The surface that this binder covers on the bacterial DNA protection during starvation protein 2 is built mostly from helices, with a few loop residues alongside. Methionines, leucines and a tryptophan offer nonpolar surface there, mixed with threonines and several charged side chains. The binder is a helical minibinder of 66 residues.

The target sequence is: MARKSAAQPIDIGITAKDREKIAKGLSHLLADTYTLYLKTHNFHWNVTGPMFQTLHLMFETQYNELALAVDMIAERIRALGFPAPATYAAFVKLSSISETEGVPDARKMIQLLVEGQEAVARTARKVFPAAEKASDEPTADLLTQRLQVHEKTAWMLRSLLD

The binder starts as: SESERLLRRMRRARGDIWKAFEIAASLAERARRLGYDPMETLDRVFTGIRAGDERELRRILRRLEQ

The predicted pose of the binder on its target:
């Protein structure tokens, strides 16, 4: 019997059922955020053309921000009492973002990053009702911060597509 | 003037890559609406901010006023 190995249950005013629902939503957000991080990193390495210096630096700024974001999301999952998914296989299954094969040109890279930024925003928005229902204000705050970054980044990237 | 306020923002953004990009993206959108190349505009504004090239930045702003 595992009675003596049982840790004291989490008692933060959010039920285990609600914490699990939120953690599942955050796991999809983590997968999307990590997938977008890799895609942005890839485009930083591989971009070419007359805009190289600007795009190289812009993509670096973006993936460095995403690297911080994945840590925040994963630690919130852990704080809710659940393991954070942390394998490539898990991310492929959970992410709503398609991977990119080959090396697209700079305009296509920007288009794909707009699509990725918007996909992450949609995933973050889907978690919001569960957090609100449970009065999970720290998660709602995290989701608000992610929405602000992703929607602003998408707007800035879109400004380049015409 | 709006141009002088923008130039002050650009000076403050020189050491802040994220802010410099925000300003450059905003002006690229204005350029697109006026029929200029938004990628060229973003590159010139961002590079001008990072280099502190106020003569170039004033040239760009004058173009976008028309």
């Amino acid at each position: 019997m595992a009675r003596k190995s049982a840790a004291q249950p989490i008692d933060i005013g959010i039920t285990a059922k609600d914490r699990e629902k939120i953690a599942k939503g955050l796991s999809h957000l983590l997968a999307d955020t990590y997938t977008l991080y890799l895609k942005t990193h890839n485009f930083h390495w591989n971009v070419t053309g007359p805009m190289f210096q600007t795009l190289h630096l812009m993509f670096e700024t973006q993936y460095n921000e995403l690297a911080l974001a994945v840590d925040m999301i994963a630690e919130r999952i852990r704080a809710l009492g659940f393991p954070a998914p942390a394998t490539y296989a898990a991310f492929v299954k959970l992410s709503s973002i398609s991977e990119t094969e080959g090396v697209p040109d700079a305009r296509k890279m920007i288009q794909l990053l707009v699509e990725g930024q918007e996909a992450v925003a949609r995933t973050a928005r889907k978690v919001f009702p569960a957090a609100e229902k449970a009065s999970d204000e720290p998660t709602a705050d995290l989701l608000t911060q992610r929405l602000q970054v992703h929607e602003k980044t998408a707007w800035m990237l879109r400004s380049l597509l015409d | 003037s709006e141009s002088e306020r923008l130039l002050r923002r650009m000076r403050r953004a020189r050491g802040d890559i994220w802010k410099a990009f925000e300003i450059a993206a905003s002006l690229a959108e204005r350029a697109r609406r006026l029929g200029y190349d938004p990628m060229e505009t973003l590159d010139r504004v961002f590079t001008g901010i990072r280099a502190g090239d106020e003569r170039e930045l004033r040239r760009i702003l004058r173009r976008l006023e028309q």

Every structure and outcome described here reflects a computer model's picture of the interface, and none comes from an experiment. Each trial makes two mutations in the binder and compares the result with the parent sequence, meaning the best design so far. The starting design cannot be placed on the target with confidence, so there are no contacts to reason from at the outset.

Trial 1 makes S26N in the binder's second helix and L42K in its third, and predicted affinity falls. One mutation enlarges a small polar side chain, while the other puts a positive charge in place of a hydrophobic one. Neither design has a reliable placement, so contacts cannot explain the difference. The parent sequence stays as it is.

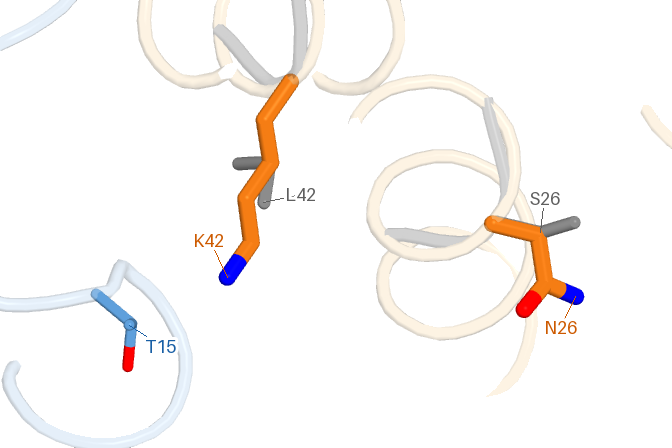
L42K and S26N are shown with target Thr15, the old binder laid onto the new pose, with old side chains in gray, new ones in orange and the target's residues in blue. In every panel, a dashed line is a polar contact in that particular model; a bond that most other predictions lack is treated as absent in the text.

Trial 2 pairs F21D with T47Y, and predicted affinity is lower. The second helix trades an aromatic ring for a short acid, and the third gains a ring where it had a threonine. How the binder sits remains uncertain, and both mutations are dropped.

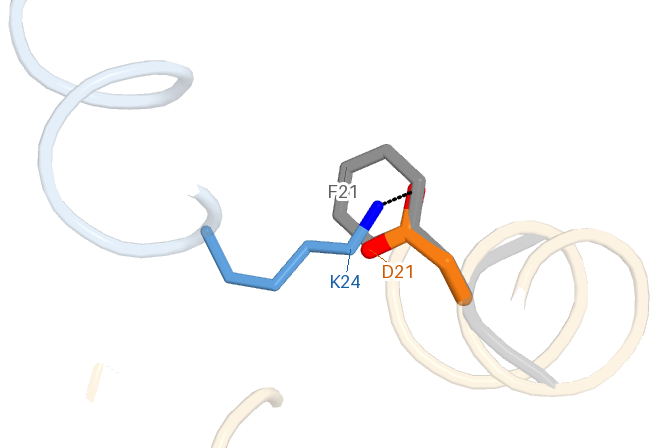
F21D is shown with target Lys24, the old binder laid onto the new pose.

In trial 3, the combination of R32K and L42R is expected to hurt binding. Lysine preserves the positive charge late in the second helix, while arginine adds one to the third. Both charged replacements for binder Leu42 have now been part of a losing pair, which may reflect a preference for a nonpolar residue, though neither comes alone.

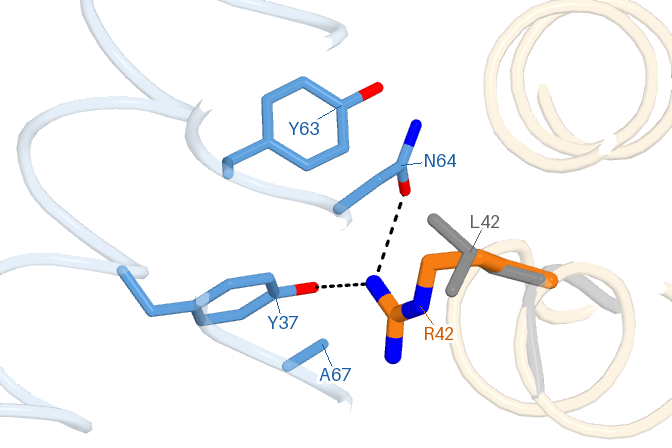
L42R is shown with target Tyr37, Tyr63, Asn64 and Ala67, the old binder laid onto the new pose.

Trial 4 introduces R32Y and M39W, and predicted affinity falls. Large aromatic side chains can bury a good deal of surface when they meet a matching hollow. Here, adding one each to the second and third helices still yields no dependable binding arrangement.

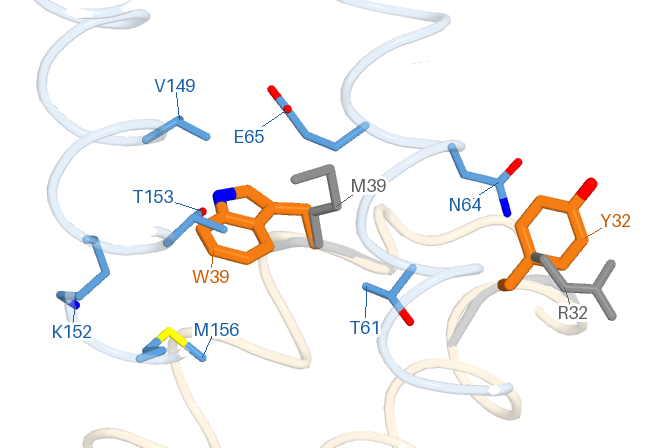
M39W and R32Y appear in an overlay with target residues including Thr61, Glu65, Lys152 and Met156.

With R32P and D43N in trial 5, predicted affinity is lower than for the parent sequence. Proline lacks the backbone hydrogen that a helix uses for hydrogen bonding, so it may strain the second helix. Asparagine keeps the shape of the aspartate in the third helix but removes its charge. There are no trustworthy contacts to separate the two effects.

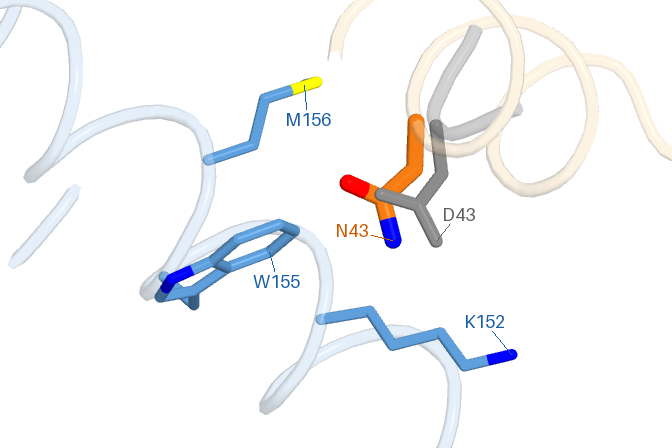
D43N appears in an overlay with target Lys152, Trp155 and Met156.

Trial 6 tries S26A and D43P, a pair that is expected to hurt. Alanine generally suits a helix, but the proline falls within the third helix and could distort it. The binder's position is again unresolved.

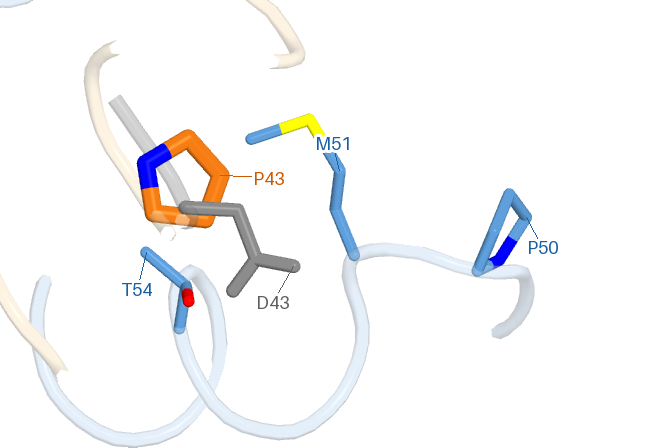
D43P is shown with target Pro50, Met51 and Thr54.

Trial 7 makes W18S and R32W, and predicted affinity falls. In effect, a tryptophan moves from the beginning of the second helix to its far end. Neither arrangement gives a well-defined complex, so the cause of the loss is unclear.

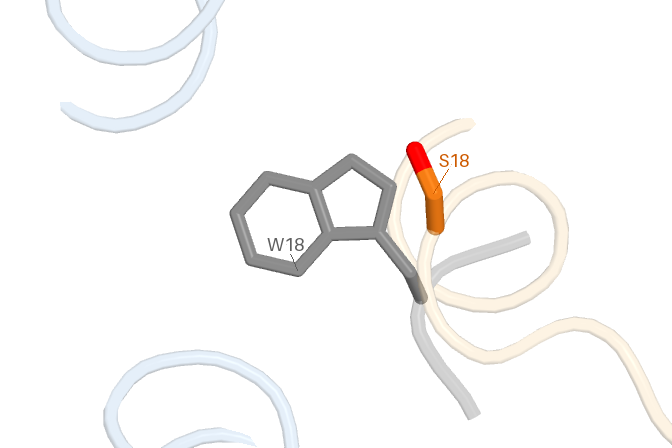
W18S appears in an overlay, with no target residue close enough to be drawn.

Trial 8 brings F21D and R32K together, and predicted affinity is lower. Both sit in the second helix, and the binder still has no settled place on the target. Replacing phenylalanine with an acid is chemically the more drastic step, but that alone does not establish it as the cause.

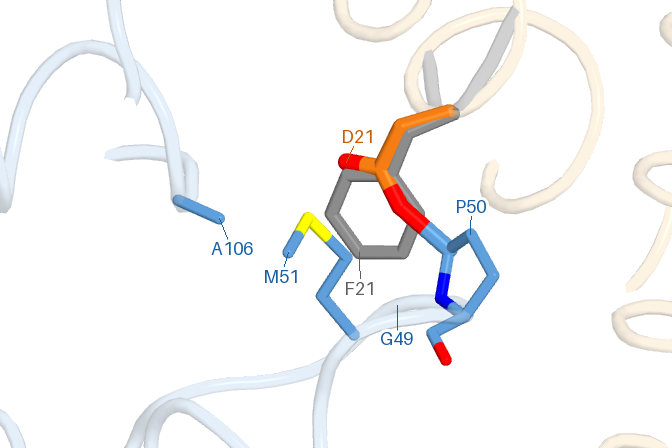
F21D appears in an overlay with target Gly49, Pro50, Met51 and Ala106.

In trial 9, L42P and D43Y are together expected to hurt binding. They put a potential helix breaker beside a bulky ring in the third helix, and the model remains unsure where the binder goes. The starting design is still the parent sequence.

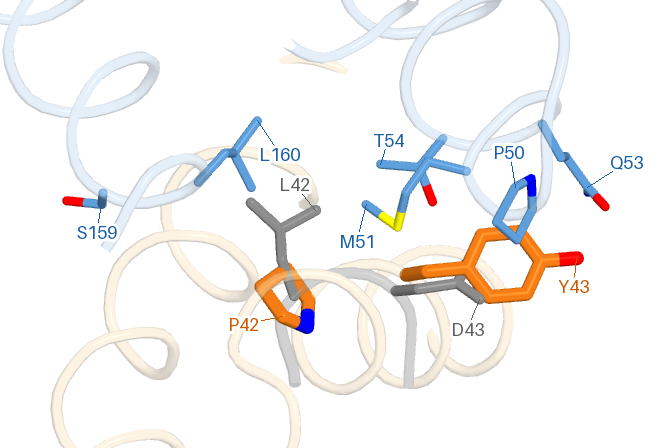
D43Y and L42P are shown with target Pro50, Met51, Gln53, Thr54, Ser159 and Leu160.

Trial 10 makes G15N and I17N, and predicted affinity rises sharply. The binder now takes a definite position, yet the new residues hardly meet the target. Binder Asn15, in the loop before the second helix, has no consistent contact, and Asn17, at the start of that helix, only grazes target Thr61.

The interface comes from residues that were already present. Binder Glu22 forms a salt bridge with target Lys152 and leans on target Trp155, while binder Leu42 rests against target Leu160. Binder Asp43 lies against target Met51 and hydrogen bonds to target Thr54. Asparagine often favors turns and helix starts, so the mutations may help the binder present this face, although their own contacts do not explain the gain and neither can be credited separately. Both are carried into the new parent sequence.

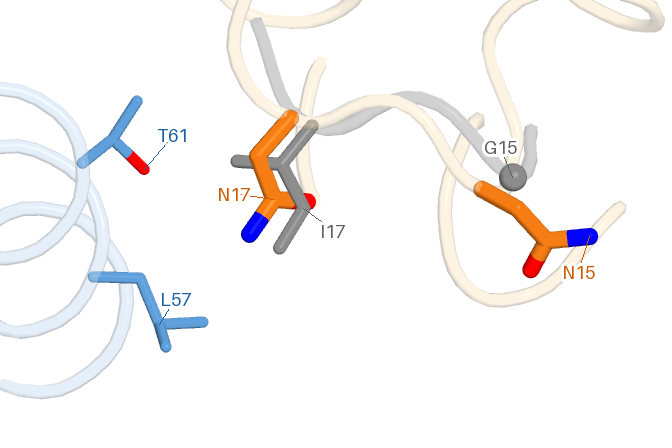
I17N and G15N are shown with target Leu57 and Thr61.

Trial 11 combines S3T with T47V, and predicted affinity is much lower. Binder position 3, in the first helix, makes no lasting contact with either side chain. Binder Thr47 brushes target Thr54, and the valine, similar in shape but lacking the hydroxyl, brushes target Gln53 and Thr54. Elsewhere, binder Glu22 loses its packing against target Trp155. These small shifts do not readily account for so large a loss, and the parent sequence is retained.

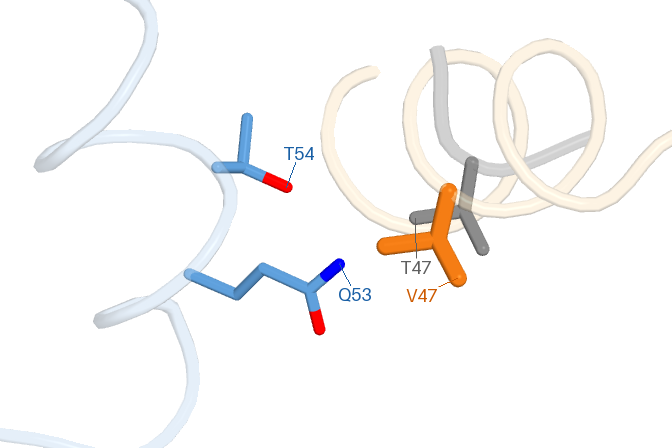
T47V is shown with target Gln53 and Thr54.

With E22Y and D43T in trial 12, predicted affinity falls steeply. In the parent sequence, binder Glu22 pairs its charge with target Lys152, and binder Asp43 hydrogen bonds to target Thr54. Tyrosine cannot form that salt bridge, and threonine has neither the charge nor the reach of aspartate. The variant can no longer be placed reliably, which suggests that at least one of these acids helps to hold the binder in position.

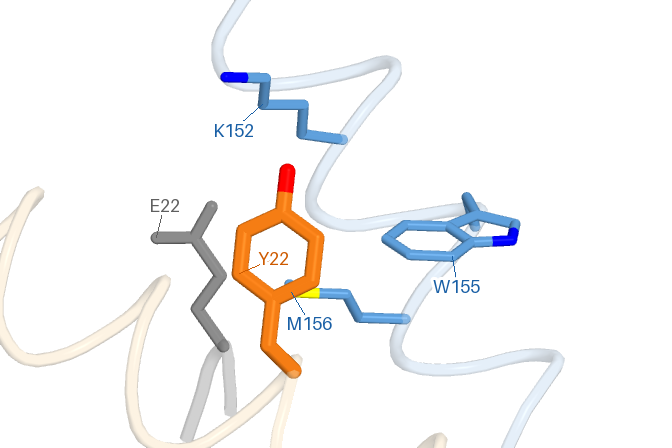
E22Y is shown with target Lys152, Trp155 and Met156.

Trial 13 tests N17Y and D43N, which together are expected to hurt binding badly. A large ring replaces the binder asparagine that skims target Thr61, and a neutral amide replaces the carboxylate next to target Met51 and Thr54. The defined interface disappears. An amide may be a poorer partner for the threonine hydroxyl, but this pair also removes one of the asparagines gained in trial 10, so either mutation could be responsible.

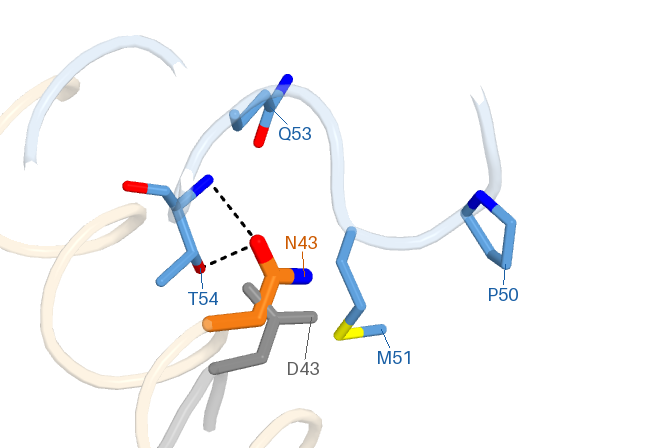
D43N is shown with target Pro50, Met51, Gln53 and Thr54.

Trial 14 introduces E2D and L42F, and predicted affinity is higher. Binder position 2, in the first helix, has no persistent contact before or after. At binder position 42, leucine reaches only target Leu160, whereas phenylalanine keeps that contact and extends to target Thr54 and Met58. The broader ring plausibly fills this largely nonpolar patch more completely. That makes L42F the likelier contributor, although the trial does not isolate it. Both mutations join the parent sequence.

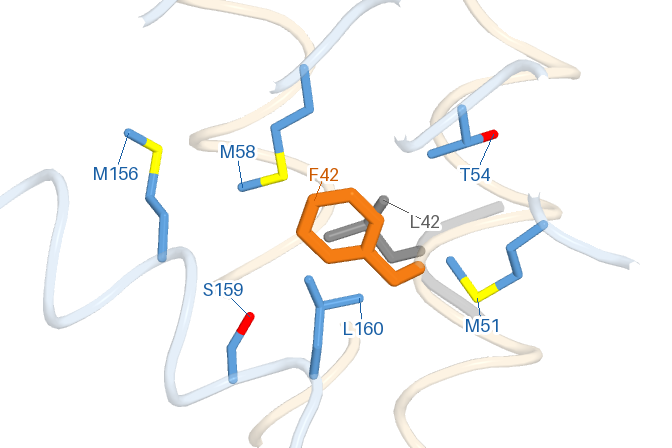
L42F is shown with target Met51, Thr54, Met58, Met156, Ser159 and Leu160.

Trial 15 makes F42L and D43A, and predicted affinity falls a long way. The binder gives up the ring that spans target Thr54, Met58 and Leu160, along with the side chain that hydrogen bonds to target Thr54, and its placement becomes uncertain. Since leucine at binder position 42 supports a well-defined complex in trial 10, suspicion falls mainly on the loss of binder Asp43. Neither mutation is kept.

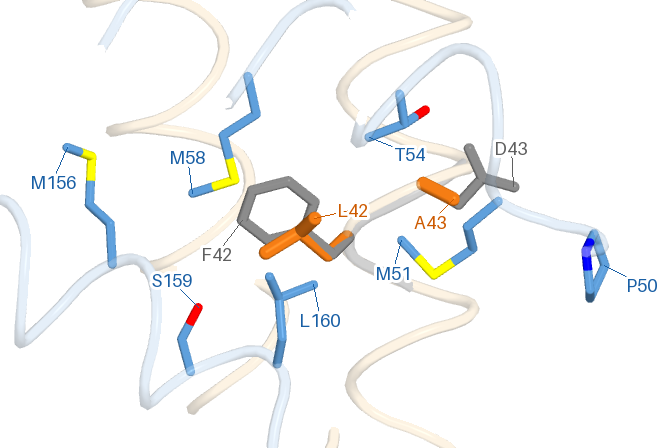
F42L and D43A appear in an overlay with target residues including Met51, Thr54, Met58 and Leu160.

In trial 16, A25L and F42Y leave predicted affinity far lower. Binder Ala25 nestles against target Trp155 and Met156, where a leucine may be too large. Tyrosine adds a hydroxyl to the ring at binder position 42, and a polar group could be costly to bury near target Met58 and Leu160. Both explanations are inferences from the parent sequence, because the variant has no convincing position on the target.

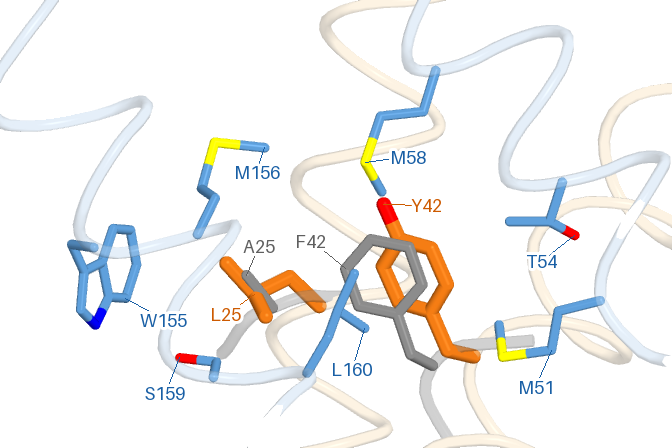
F42Y and A25L are shown with target residues including Thr54, Met58, Trp155, Met156 and Leu160.

Trial 17 pairs F21I with M39L, and predicted affinity is essentially unchanged. Binder Phe21 lies against target Leu57 and Met58, while isoleucine meets target Met58, Thr61 and Met156. At binder position 39, leucine keeps methionine's contacts with target Met51 and Leu160 and adds target Arg107 and Ile110.

Other contacts shift as well. Binder Asn17 settles against target Thr61, binder Asp37 gains a salt bridge with target Arg107, and binder Pro38 meets target Leu160. Meanwhile, binder Ala25 and Glu29 lose their packing with target Trp155, as does binder Ala28 with target Ser159. The gains and losses appear to cancel, and the parent sequence stays.

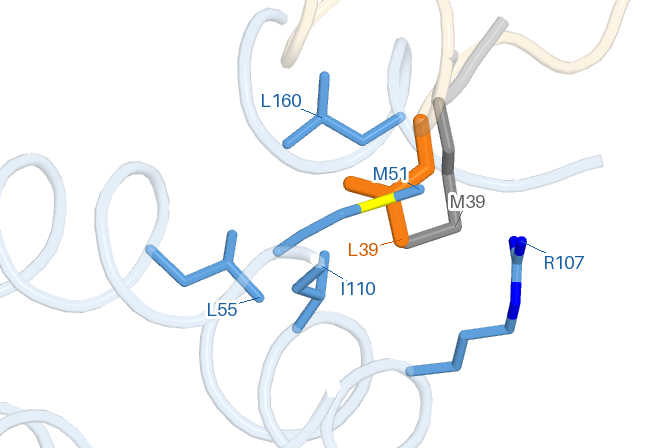
M39L is shown with target Met51, Leu55, Arg107, Ile110 and Leu160.

The best design overall is the one from trial 14, carrying E2D, G15N, I17N and L42F. Its interface is modelled with confidence, and its predicted affinity is far higher than that of the starting design.

Its sequence is: SDSERLLRRMRRARNDNWKAFEIAASLAERARRLGYDPMETFDRVFTGIRAGDERELRRILRRLEQ

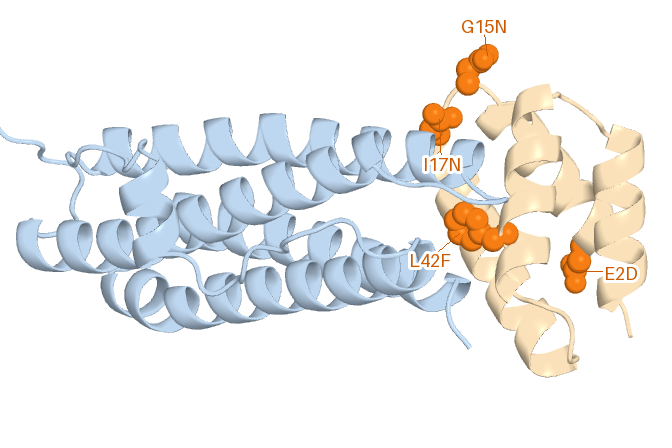
The whole final complex is shown with the target in pale blue, the binder in pale orange and the side chains that differ from the start as orange spheres.

For this target, the predictions favor a binder that lays its second and third helices across the methionine and leucine patch. In the second helix, binder Trp18 covers target Thr61, Gln62 and Met156, binder Phe21 meets target Leu57 and Met58, and the binder's small Ala25 and Ala28 fit against the target stretch bearing Trp155, Met156 and Ser159. In the third, binder Met39, Phe42 and Phe46 together cover target Met51, Thr54, Leu57, Met58 and Leu160. Phenylalanine is the best supported choice at binder position 42, while positions 21 and 39 tolerate the one joint swap to other hydrophobic residues that is tried.

Around this core, the predictions favor acids at binder positions 22 and 43, facing target Lys152 and Thr54. Binder Glu29 adds a hydrogen bond to target Trp155, and binder Arg32 and Arg50 rest against target Asp162 and Leu57, respectively. The asparagines at binder positions 15 and 17 are worth keeping as a pair despite their scant contact. The changes to avoid, each judged only alongside a second mutation, are replacing the binder's Glu22 or Asp43, enlarging its Ala25, swapping its Thr47 for valine, putting an acid at its position 21, adding a charge or hydroxyl at its position 42, and placing proline in either interface helix.